# Editing a minibinder against a Mesoplasma methyltransferase

The surface this binder covered was an exposed strand, with a helix beside it and loops at either end. It belongs to methylated-DNA--[protein]-cysteine S-methyltransferase, a DNA repair protein from Mesoplasma. Every structure here was predicted, and every statement about binding was inferred from those predictions, with nothing measured.

Target sequence: MLRTNKKKILYINNFETPLGEMISITDNNYLFFLKFRNQINEIPKFKKFEQGFQTTLKQATTKISLLVEKEIKEYFINPKKIFTIPIFYQGSEFQIQVWNQLLLIKSGMTLSYQELGLKIKKPNAQRAIGNCVGANHFTIIVPCHRVIRSNGQLGGYNGGIERKRWLLDYEKSKEDILQD

Starting minibinder, 69 residues: MKRYNLRIQIRWKLPDGTTVQVNVPLPNLTKEEVKEIKKRLKELAKEADESVKIRLTVFEKTKEEEEEE

Modelled complex:
């Protein structure tokens, strides 16, 4: 447990999507956390976030939270949306390495956990890689939903396997789809 | 005329050993804008503490991405 006197105020905001309500945590410069609301009720991950950042959360919008809402809603209109949201990662070197590799998976594409391990030159670390993929704080924007098992099964997803399937099917559309 | 998307990644360590990285995307740039950003990042890297790592990833936009505008 960290025992510092550094305190940072971060701002929590919420908005609706076709897959449910999402919660963002931002400051004026970066996105720190984006998840579906029911993911937050799994308390250990949210509590660890507050402890890791030494932060007080206040309900408010920021320039970044408005950008997140806008661009996530645009993603639900066009699955090929390219996000322009600045992101602040904090974690182990290994976690950041995994998350950086996730950012390279294009909409409509997938990787297996095994392939992901090969790309970061850690072929024997599949369980640890799966843990890092599941520890992603940035739903949709860092596309952990695009990682599946080698046999083609979806595996788990913190937002629920039904959301994972929906997102993958949505991203595989051949043309721009202006609904859902 | 080709367009590019960039991603700037700046990584450093906090005193407690935790790693921090900021990812800053810059969309829809011309070749000349990319060249200027590369130059400025090189200058920044010379001023930065050697423990700070700066990475630039350049993505050339495809014809499909250009036509969807």
């Amino acid at each position: 447990m960290l025992r510092t006197n550094k305190k940072k105020i971060l701002y929590i905001n919420n908005f609706e999507t076709p897959l449910g309500e999402m919660i963002s945590i931002t400051d004026n410069n970066y996105l720190f956390f984006l998840k579906f609301r029911n993911q937050i009720n799994e308390i250990p991950k949210f509590k660890k976030f507050e402890q890791g950042f030494q932060t007080t959360l206040k309900q408010a919008t920021t320039k970044i939270s408005l950008l997140v809402e806008k661009e996530i809603k645009e993603y639900f209109i066009n699955p090929k949306k390219i996000f322009t949201i600045p992101i602040f990662y904090q974690g182990s070197e290994f976690q950041i390495q995994v998350w950086n590799q996730l950012l390279l998976i294009k909409s409509g594409m997938t990787l297996s956990y095994q392939e992901l391990g090969l790309k970061i030159k850690k072929p024997n670390a599949q369980r640890a890689i799966g843990n890092c993929v599941g520890a992603n704080h940035f739903t949709i924007i860092v596309p952990c939903h695009r990682v599946i098992r080698s046999n083609g099964q979806l595996g788990g997803y913190n937002g629920g396997i039904e959301r994972k399937r929906w997102l993958l099917d949505y991203e595989k559309s051949k043309e721009d789809i202006l609904q859902d | 005329m080709k367009r590019y998307n960039l991603r700037i990644q700046i990584r450093w360590k906090l005193p407690d050993g935790t790693t921090v990285q900021v990812n800053v995307p810059l969309p829809n740039l011309t070749k000349e804008e990319v060249k200027e950003i590369k130059k400025r990042l090189k200058e920044l890297a010379k001023e930065a503490d050697e423990s700070v790592k700066i990475r630039l990833t350049v993505f050339e936009k495809t014809k499909e991405e250009e036509e969807e505008e």

The binder's second strand paired with the target's: Thr19, Gln21 and Asn23 made backbone hydrogen bonds to target Gly91, Tyr89 and Ile87, respectively. Its first strand reached toward the target helix. Each mutant was made from the best design so far, called the reference. Edited residues are always the binder's, and their contact partners the target's.

1. The first mutant changed arginine 7 to serine, leucine 14 to phenylalanine and valine 20 to tyrosine. Arg7 had rested on Leu103, Leu14 had grazed Gln90, and Val20 had lain against Phe88. Predicted binding was diminished. Phe14 reached Met1 and Tyr20 added Arg3 and Gln90, but Ser7 let go of the target helix, a loss that may have outweighed those gains.

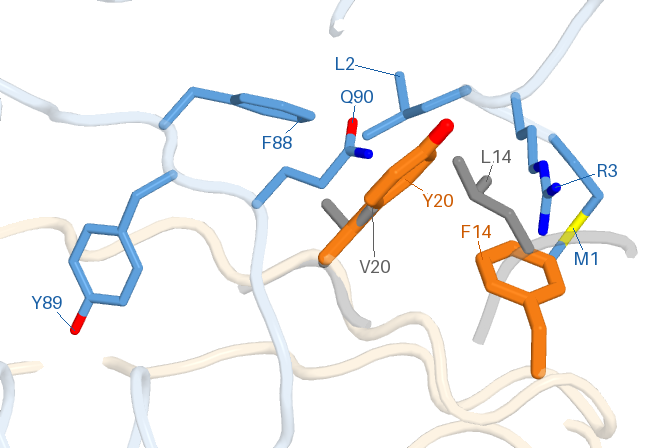
Valine 20 to tyrosine and leucine 14 to phenylalanine near Met1, Arg3 and Phe88, with old side chains gray, new ones orange and target residues blue. Here and below, any dashes link polar atoms that lie close in one sampled model; a bond that most other predictions lack is treated as absent in the text.

2. Arginine 7 went to glutamate, glutamine 21 to methionine and proline 25 to glycine. Arg7 had touched Leu103, Gln21 had hydrogen-bonded to Asn100, and Pro25 had covered Thr84 and Ile85. This mutant was predicted to bind less tightly than the reference. Met21 lost the Asn100 bond, while Glu7 and Gly25 only skimmed the target. Thinner packing and glycine's flexibility were plausible costs.

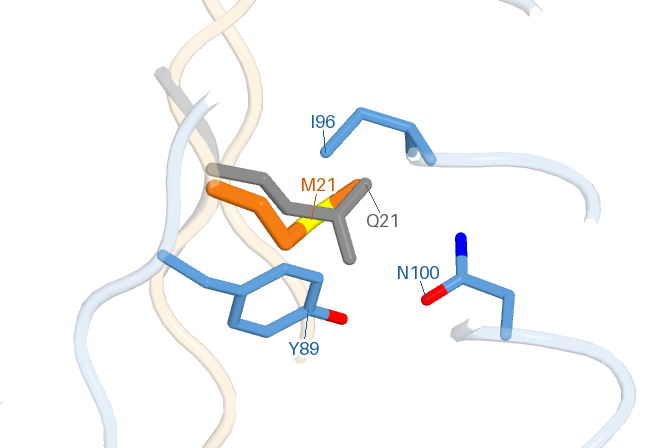
Glutamine 21 to methionine beside target Tyr89, Ile96 and Asn100.

3. Valine 22, which sat against Tyr30 and Phe88, changed to arginine, and proline 25, on Thr84 and Ile85, to threonine. With these edits, the modelled binder held more loosely. Arg22 kept both aromatic partners, Thr25 brushed the loop, and binder Thr18 lost Gln90 and Gly91. A long, charged side chain may have suited the aromatic patch poorly.

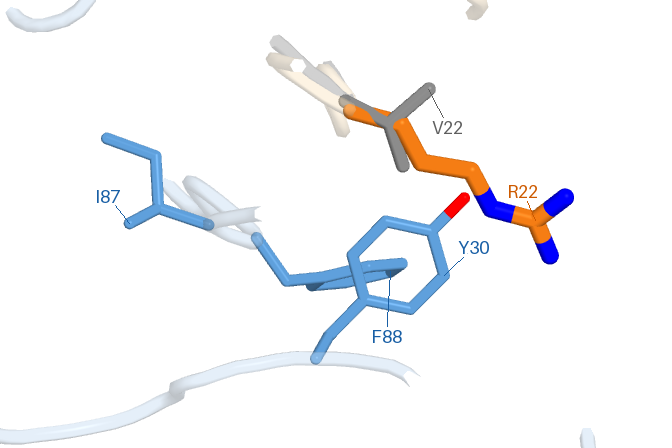
Valine 22 to arginine beside target Tyr30 and Phe88.

4. Here the edits were valine 20 to glutamine, glutamine 21 to alanine and phenylalanine 59 to glutamate. Val20 had touched Phe88, Gln21 had met Tyr89, Ile96 and Asn100, and Phe59, on the third strand, had no lasting partner. Predicted binding was enhanced, and this became the reference. Gln20 kept Phe88 and hydrogen-bonded to Gln90, a possible source of the gain. Ala21 gave up Asn100 but retained its backbone bond and packing, while Glu59 stayed off the interface.

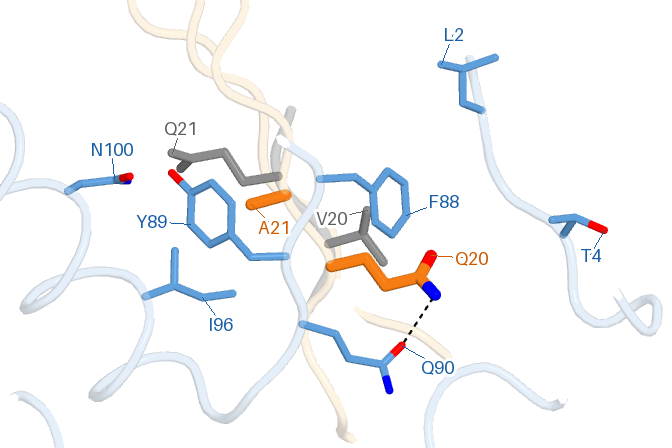
Glutamine 21 to alanine and valine 20 to glutamine near target Phe88, Tyr89, Gln90 and Ile96.

5. Leucine 14, lightly touching Arg3 and Gln90, went to tyrosine, and valine 22, on Tyr30 and Phe88, to glutamate. The mutant was expected to bind far less tightly than the reference. Tyr14 hydrogen-bonded to the Met1 backbone and Glu22 to Tyr30, but both Glu22 and binder Trp12 lost Phe88. The polar bonds probably could not replace that nonpolar packing.

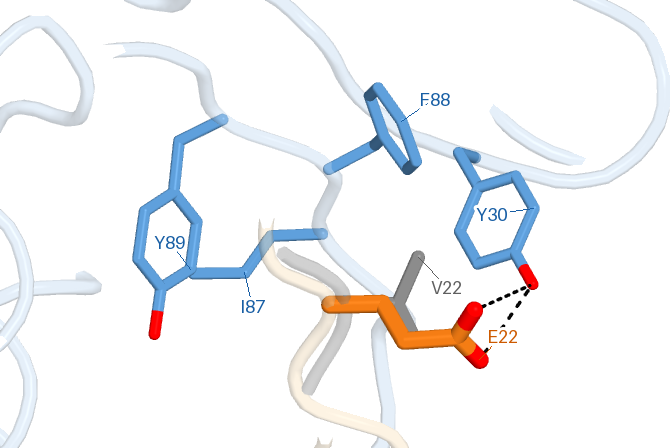
Valine 22 to glutamate beside target Tyr30 and Phe88.

6. Glutamine 9 changed to phenylalanine, valine 24 to lysine and lysine 39 to arginine. Gln9 had grazed Asn100 and Leu103, Val24 had grazed Tyr30 and Pro86, and Lys39, in a helix, had no steady partner. Once edited, the binder was predicted to bind about as before, so the reference stayed. Phe9 settled against Tyr89, Ile96 and Asn100, and Lys24 against Pro86, while binder Asn23 lost Leu103. Gains and costs may have cancelled.

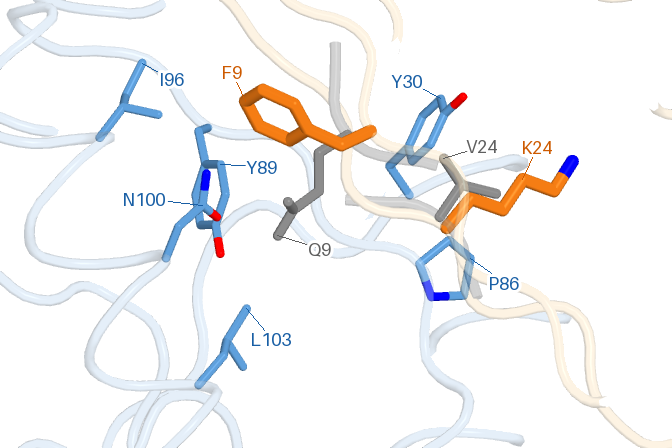
Glutamine 9 to phenylalanine and valine 24 to lysine near target Pro86, Tyr89, Ile96 and Asn100.

7. This mutant paired lysine 13 to leucine with valine 22 to glutamate. Lys13 had just reached Glu93, and Val22 had rested on Tyr30 and Phe88. Computed binding was diminished. Leu13 found no partner, and Glu22 again traded Phe88 for a hydrogen bond to Tyr30, suggesting that a carboxylate fitted badly there.

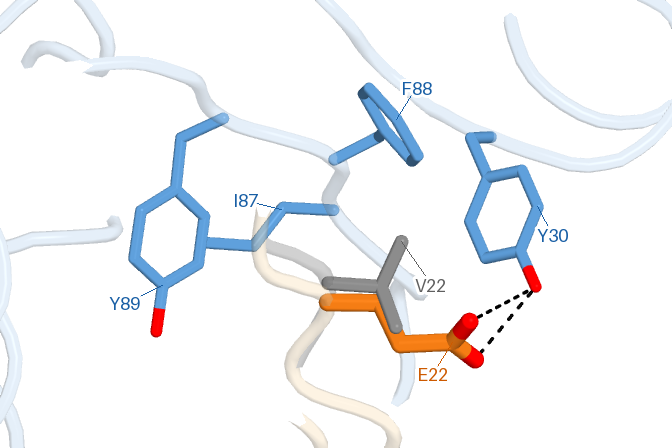
Valine 22 to glutamate among target Tyr30, Ile87, Phe88 and Tyr89.

8. Leucine 14, at the fringe of Arg3 and Gln90, went to asparagine, and glutamine 20, on Phe88 and Gln90, to leucine. The mutant was predicted to bind less tightly than the reference. Asn14 only brushed Thr4 and Asn5. Leu20 kept both neighbours but could not hydrogen-bond to Gln90, hinting that glutamine's amide mattered.

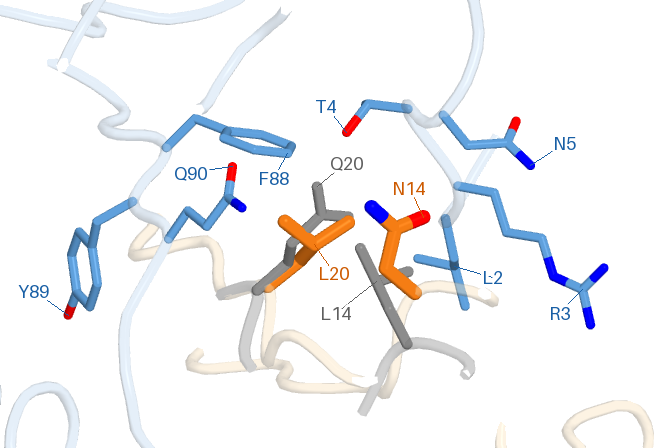
Glutamine 20 to leucine and leucine 14 to asparagine near target Thr4, Asn5, Phe88 and Gln90.

9. Glutamine 9, in faint contact with Asn100 and Leu103, changed to phenylalanine, and proline 15, a loop residue without a steady partner, to threonine. With both adopted, the modelled binder held more tightly and became the reference. Phe9 again met Tyr89, Ile96 and Asn100, while Thr15 lay against Leu2 and Arg3 and made a backbone hydrogen bond with Arg3. Threonine has the backbone NH that proline lacks, which may have helped secure the target's N-terminus.

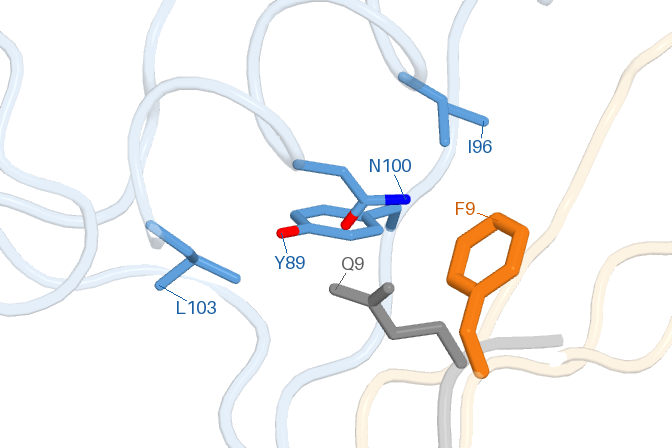
Glutamine 9 to phenylalanine beside target Tyr89, Ile96 and Asn100.

10. Here threonine 15 returned to proline, valine 22 went to arginine and asparagine 23 to valine. Thr15 had held Leu2 and Arg3, Val22 the aromatic pair, and Asn23 Tyr89 and Asn100. Predicted binding was greatly diminished. The binder shifted, Pro15 released the N-terminus, and Val23 exchanged the Asn100 hydrogen bond for packing on Ile87 and Leu103. Arg22 stayed on the aromatic pair, where its charge may have compounded the loss at the loop.

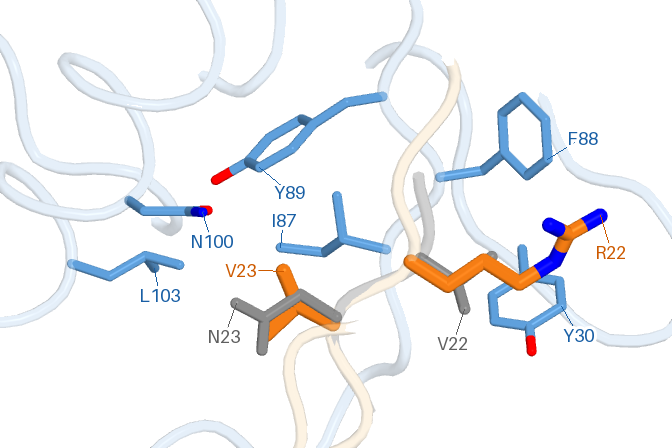
Asparagine 23 to valine and valine 22 to arginine near target Tyr30, Phe88, Tyr89 and Leu103.

11. Valine 22 changed to tyrosine, valine 24 to alanine and aspartate 49 to threonine. Val22 had touched Tyr30 and Phe88, Val24 had touched Pro86, and Asp49, in a loop, had bonded to Met1 and formed a salt bridge with Arg3. The mutant was expected to bind far less tightly than the reference. Tyr22 and Ala24 kept those partners, but Thr49 disengaged and binder Thr15 lost Leu2 and Arg3. A weaker hold on the target's N-terminus may have contributed.

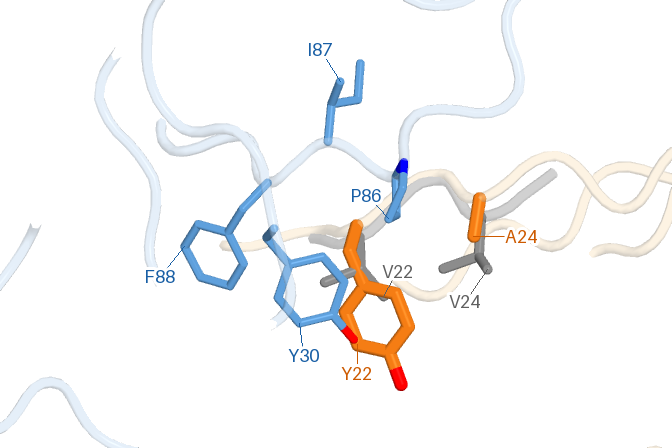
Valine 22 to tyrosine and valine 24 to alanine near target Tyr30, Pro86 and Phe88.

12. Arginine 11 went to asparagine, valine 22 to tyrosine and proline 25 to leucine. Arg11 had formed a salt bridge with Glu93, Val22 had met the aromatic pair, and Pro25 had spanned Thr84 to Pro86. Once edited, the binder was predicted to bind much as before, and the reference stayed. The salt bridge vanished and the binder moved, placing Tyr22 on Tyr30 and Pro86, Leu25 on Ile82, and its Phe9 on Leu103 and Leu104. The new packing perhaps offset the losses.

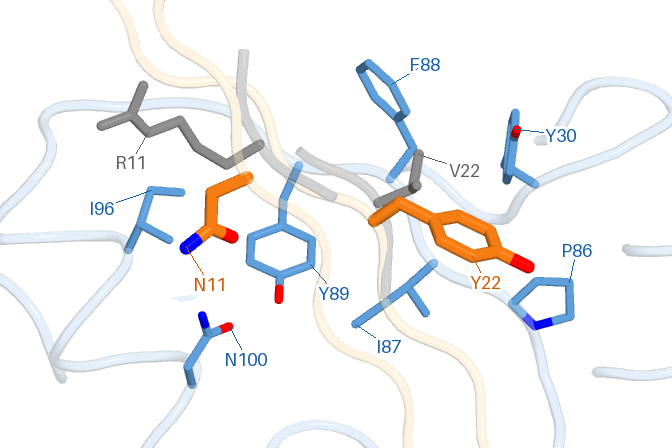
Valine 22 to tyrosine and arginine 11 to asparagine near target Tyr30, Pro86 and Ile96.

13. This mutant combined glutamine 20 to tyrosine, alanine 21 to valine and valine 22 to phenylalanine. The old residues had covered Phe88 through Gln90, along with Tyr30 and Ile96. Computed binding was sharply diminished. The larger side chains kept the same neighbours, but the Gln90 hydrogen bond disappeared, and binder Phe9 and Trp12 lost packing. Bulk in the middle of the strand may have disturbed the fit.

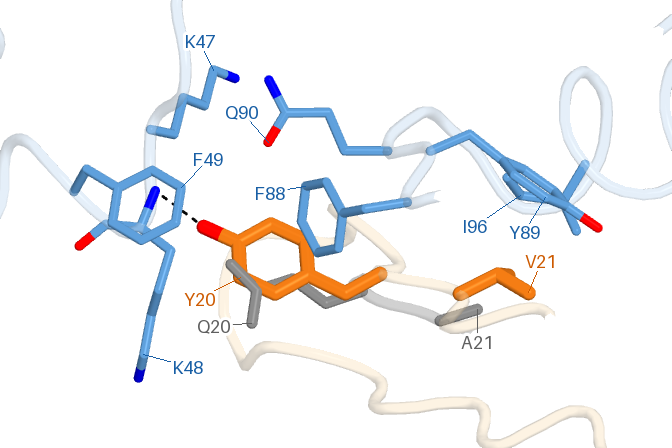
Glutamine 20 to tyrosine and alanine 21 to valine near target Phe88, Tyr89, Gln90 and Ile96.

14. Asparagine 23 changed to tyrosine, and prolines 25 and 27 to threonine. Asn23 had touched Tyr89 and bonded to Asn100, while the prolines had lain along the loop from Thr84 to Pro86. The mutant was predicted to bind more tightly than the reference, and replaced it. Tyr23 lay against Ile87, Tyr89 and Leu103, Thr25 reached Ile82, and Thr27 kept Thr84. The binder shifted, its Arg7 bonding to the Leu103 backbone and its Phe9 moving onto Leu103 and Leu104. A better fit against the helix seemed likely, though no edit was tested alone.

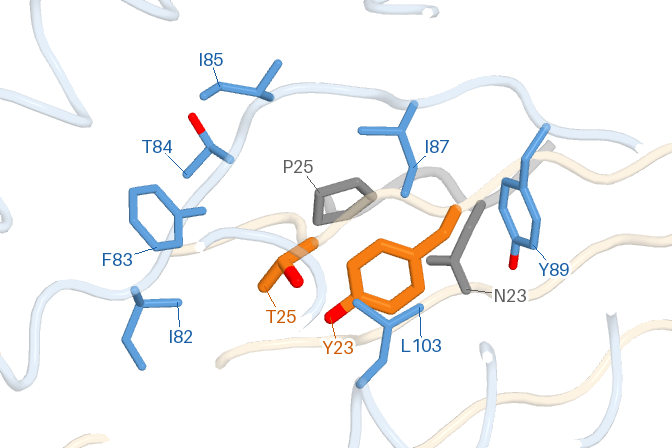
Asparagine 23 to tyrosine and proline 25 to threonine near target Ile82, Ile87, Tyr89 and Leu103.

15. Threonine 18 went to isoleucine, valine 22 to arginine and tyrosine 23 to valine. Thr18 had touched Gln90, Val22 the aromatic pair, and Tyr23 Ile87, Tyr89 and Leu103. With these edits, the modelled binder held far more loosely. All those partners remained, Arg22 added a hydrogen bond to Tyr30, and binder Val24 lost Pro86. The contacts did not explain so large a drop.

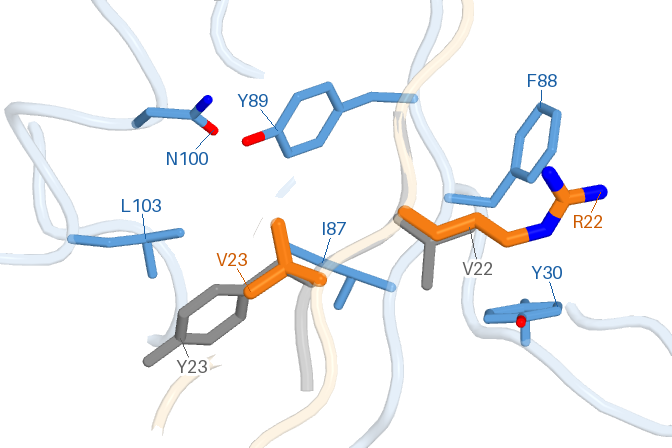
Tyrosine 23 to valine and valine 22 to arginine near target Tyr30, Phe88, Tyr89 and Leu103.

The best design was mutant 14, which also carried the edits of mutants 4 and 9. It was predicted to bind far better than the start, with a confidently modelled interface.

Final sequence: MKRYNLRIFIRWKLTDGTTQAVYVTLTNLTKEEVKEIKKRLKELAKEADESVKIRLTVEEKTKEEEEEE

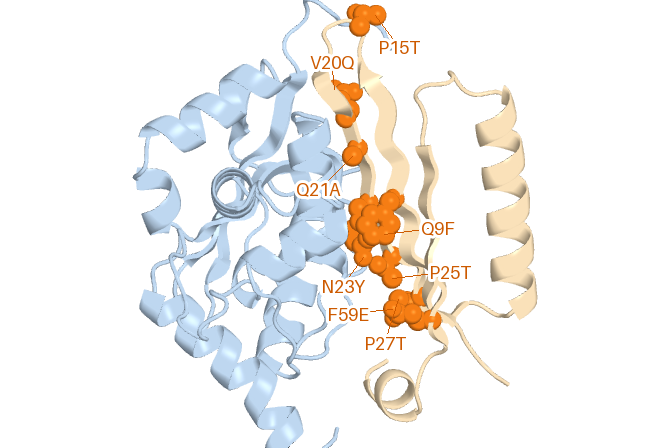
The whole final complex, with the target pale blue, the binder pale orange and side chains that differ from the start as orange spheres.

For this target, the predictions favored a binder strand whose positions 19, 21 and 23 pair with the backbone of target Gly91, Tyr89 and Ile87. Along that strand they favored glutamine at 20 to bond with Gln90, a small residue at 21, compact nonpolar valine at 22 against Tyr30 and Phe88, and tyrosine at 23 reaching Leu103. Binder Phe9 against the target helix and Thr15 in the loop also arrived with a gain, although all these preferences came from combined edits.

The clearest thing to avoid was charge at binder position 22, since every mutant with arginine or glutamate there had weaker predicted binding. Losing the amide at 20, or enlarging positions 20 to 22 together, was also disfavored.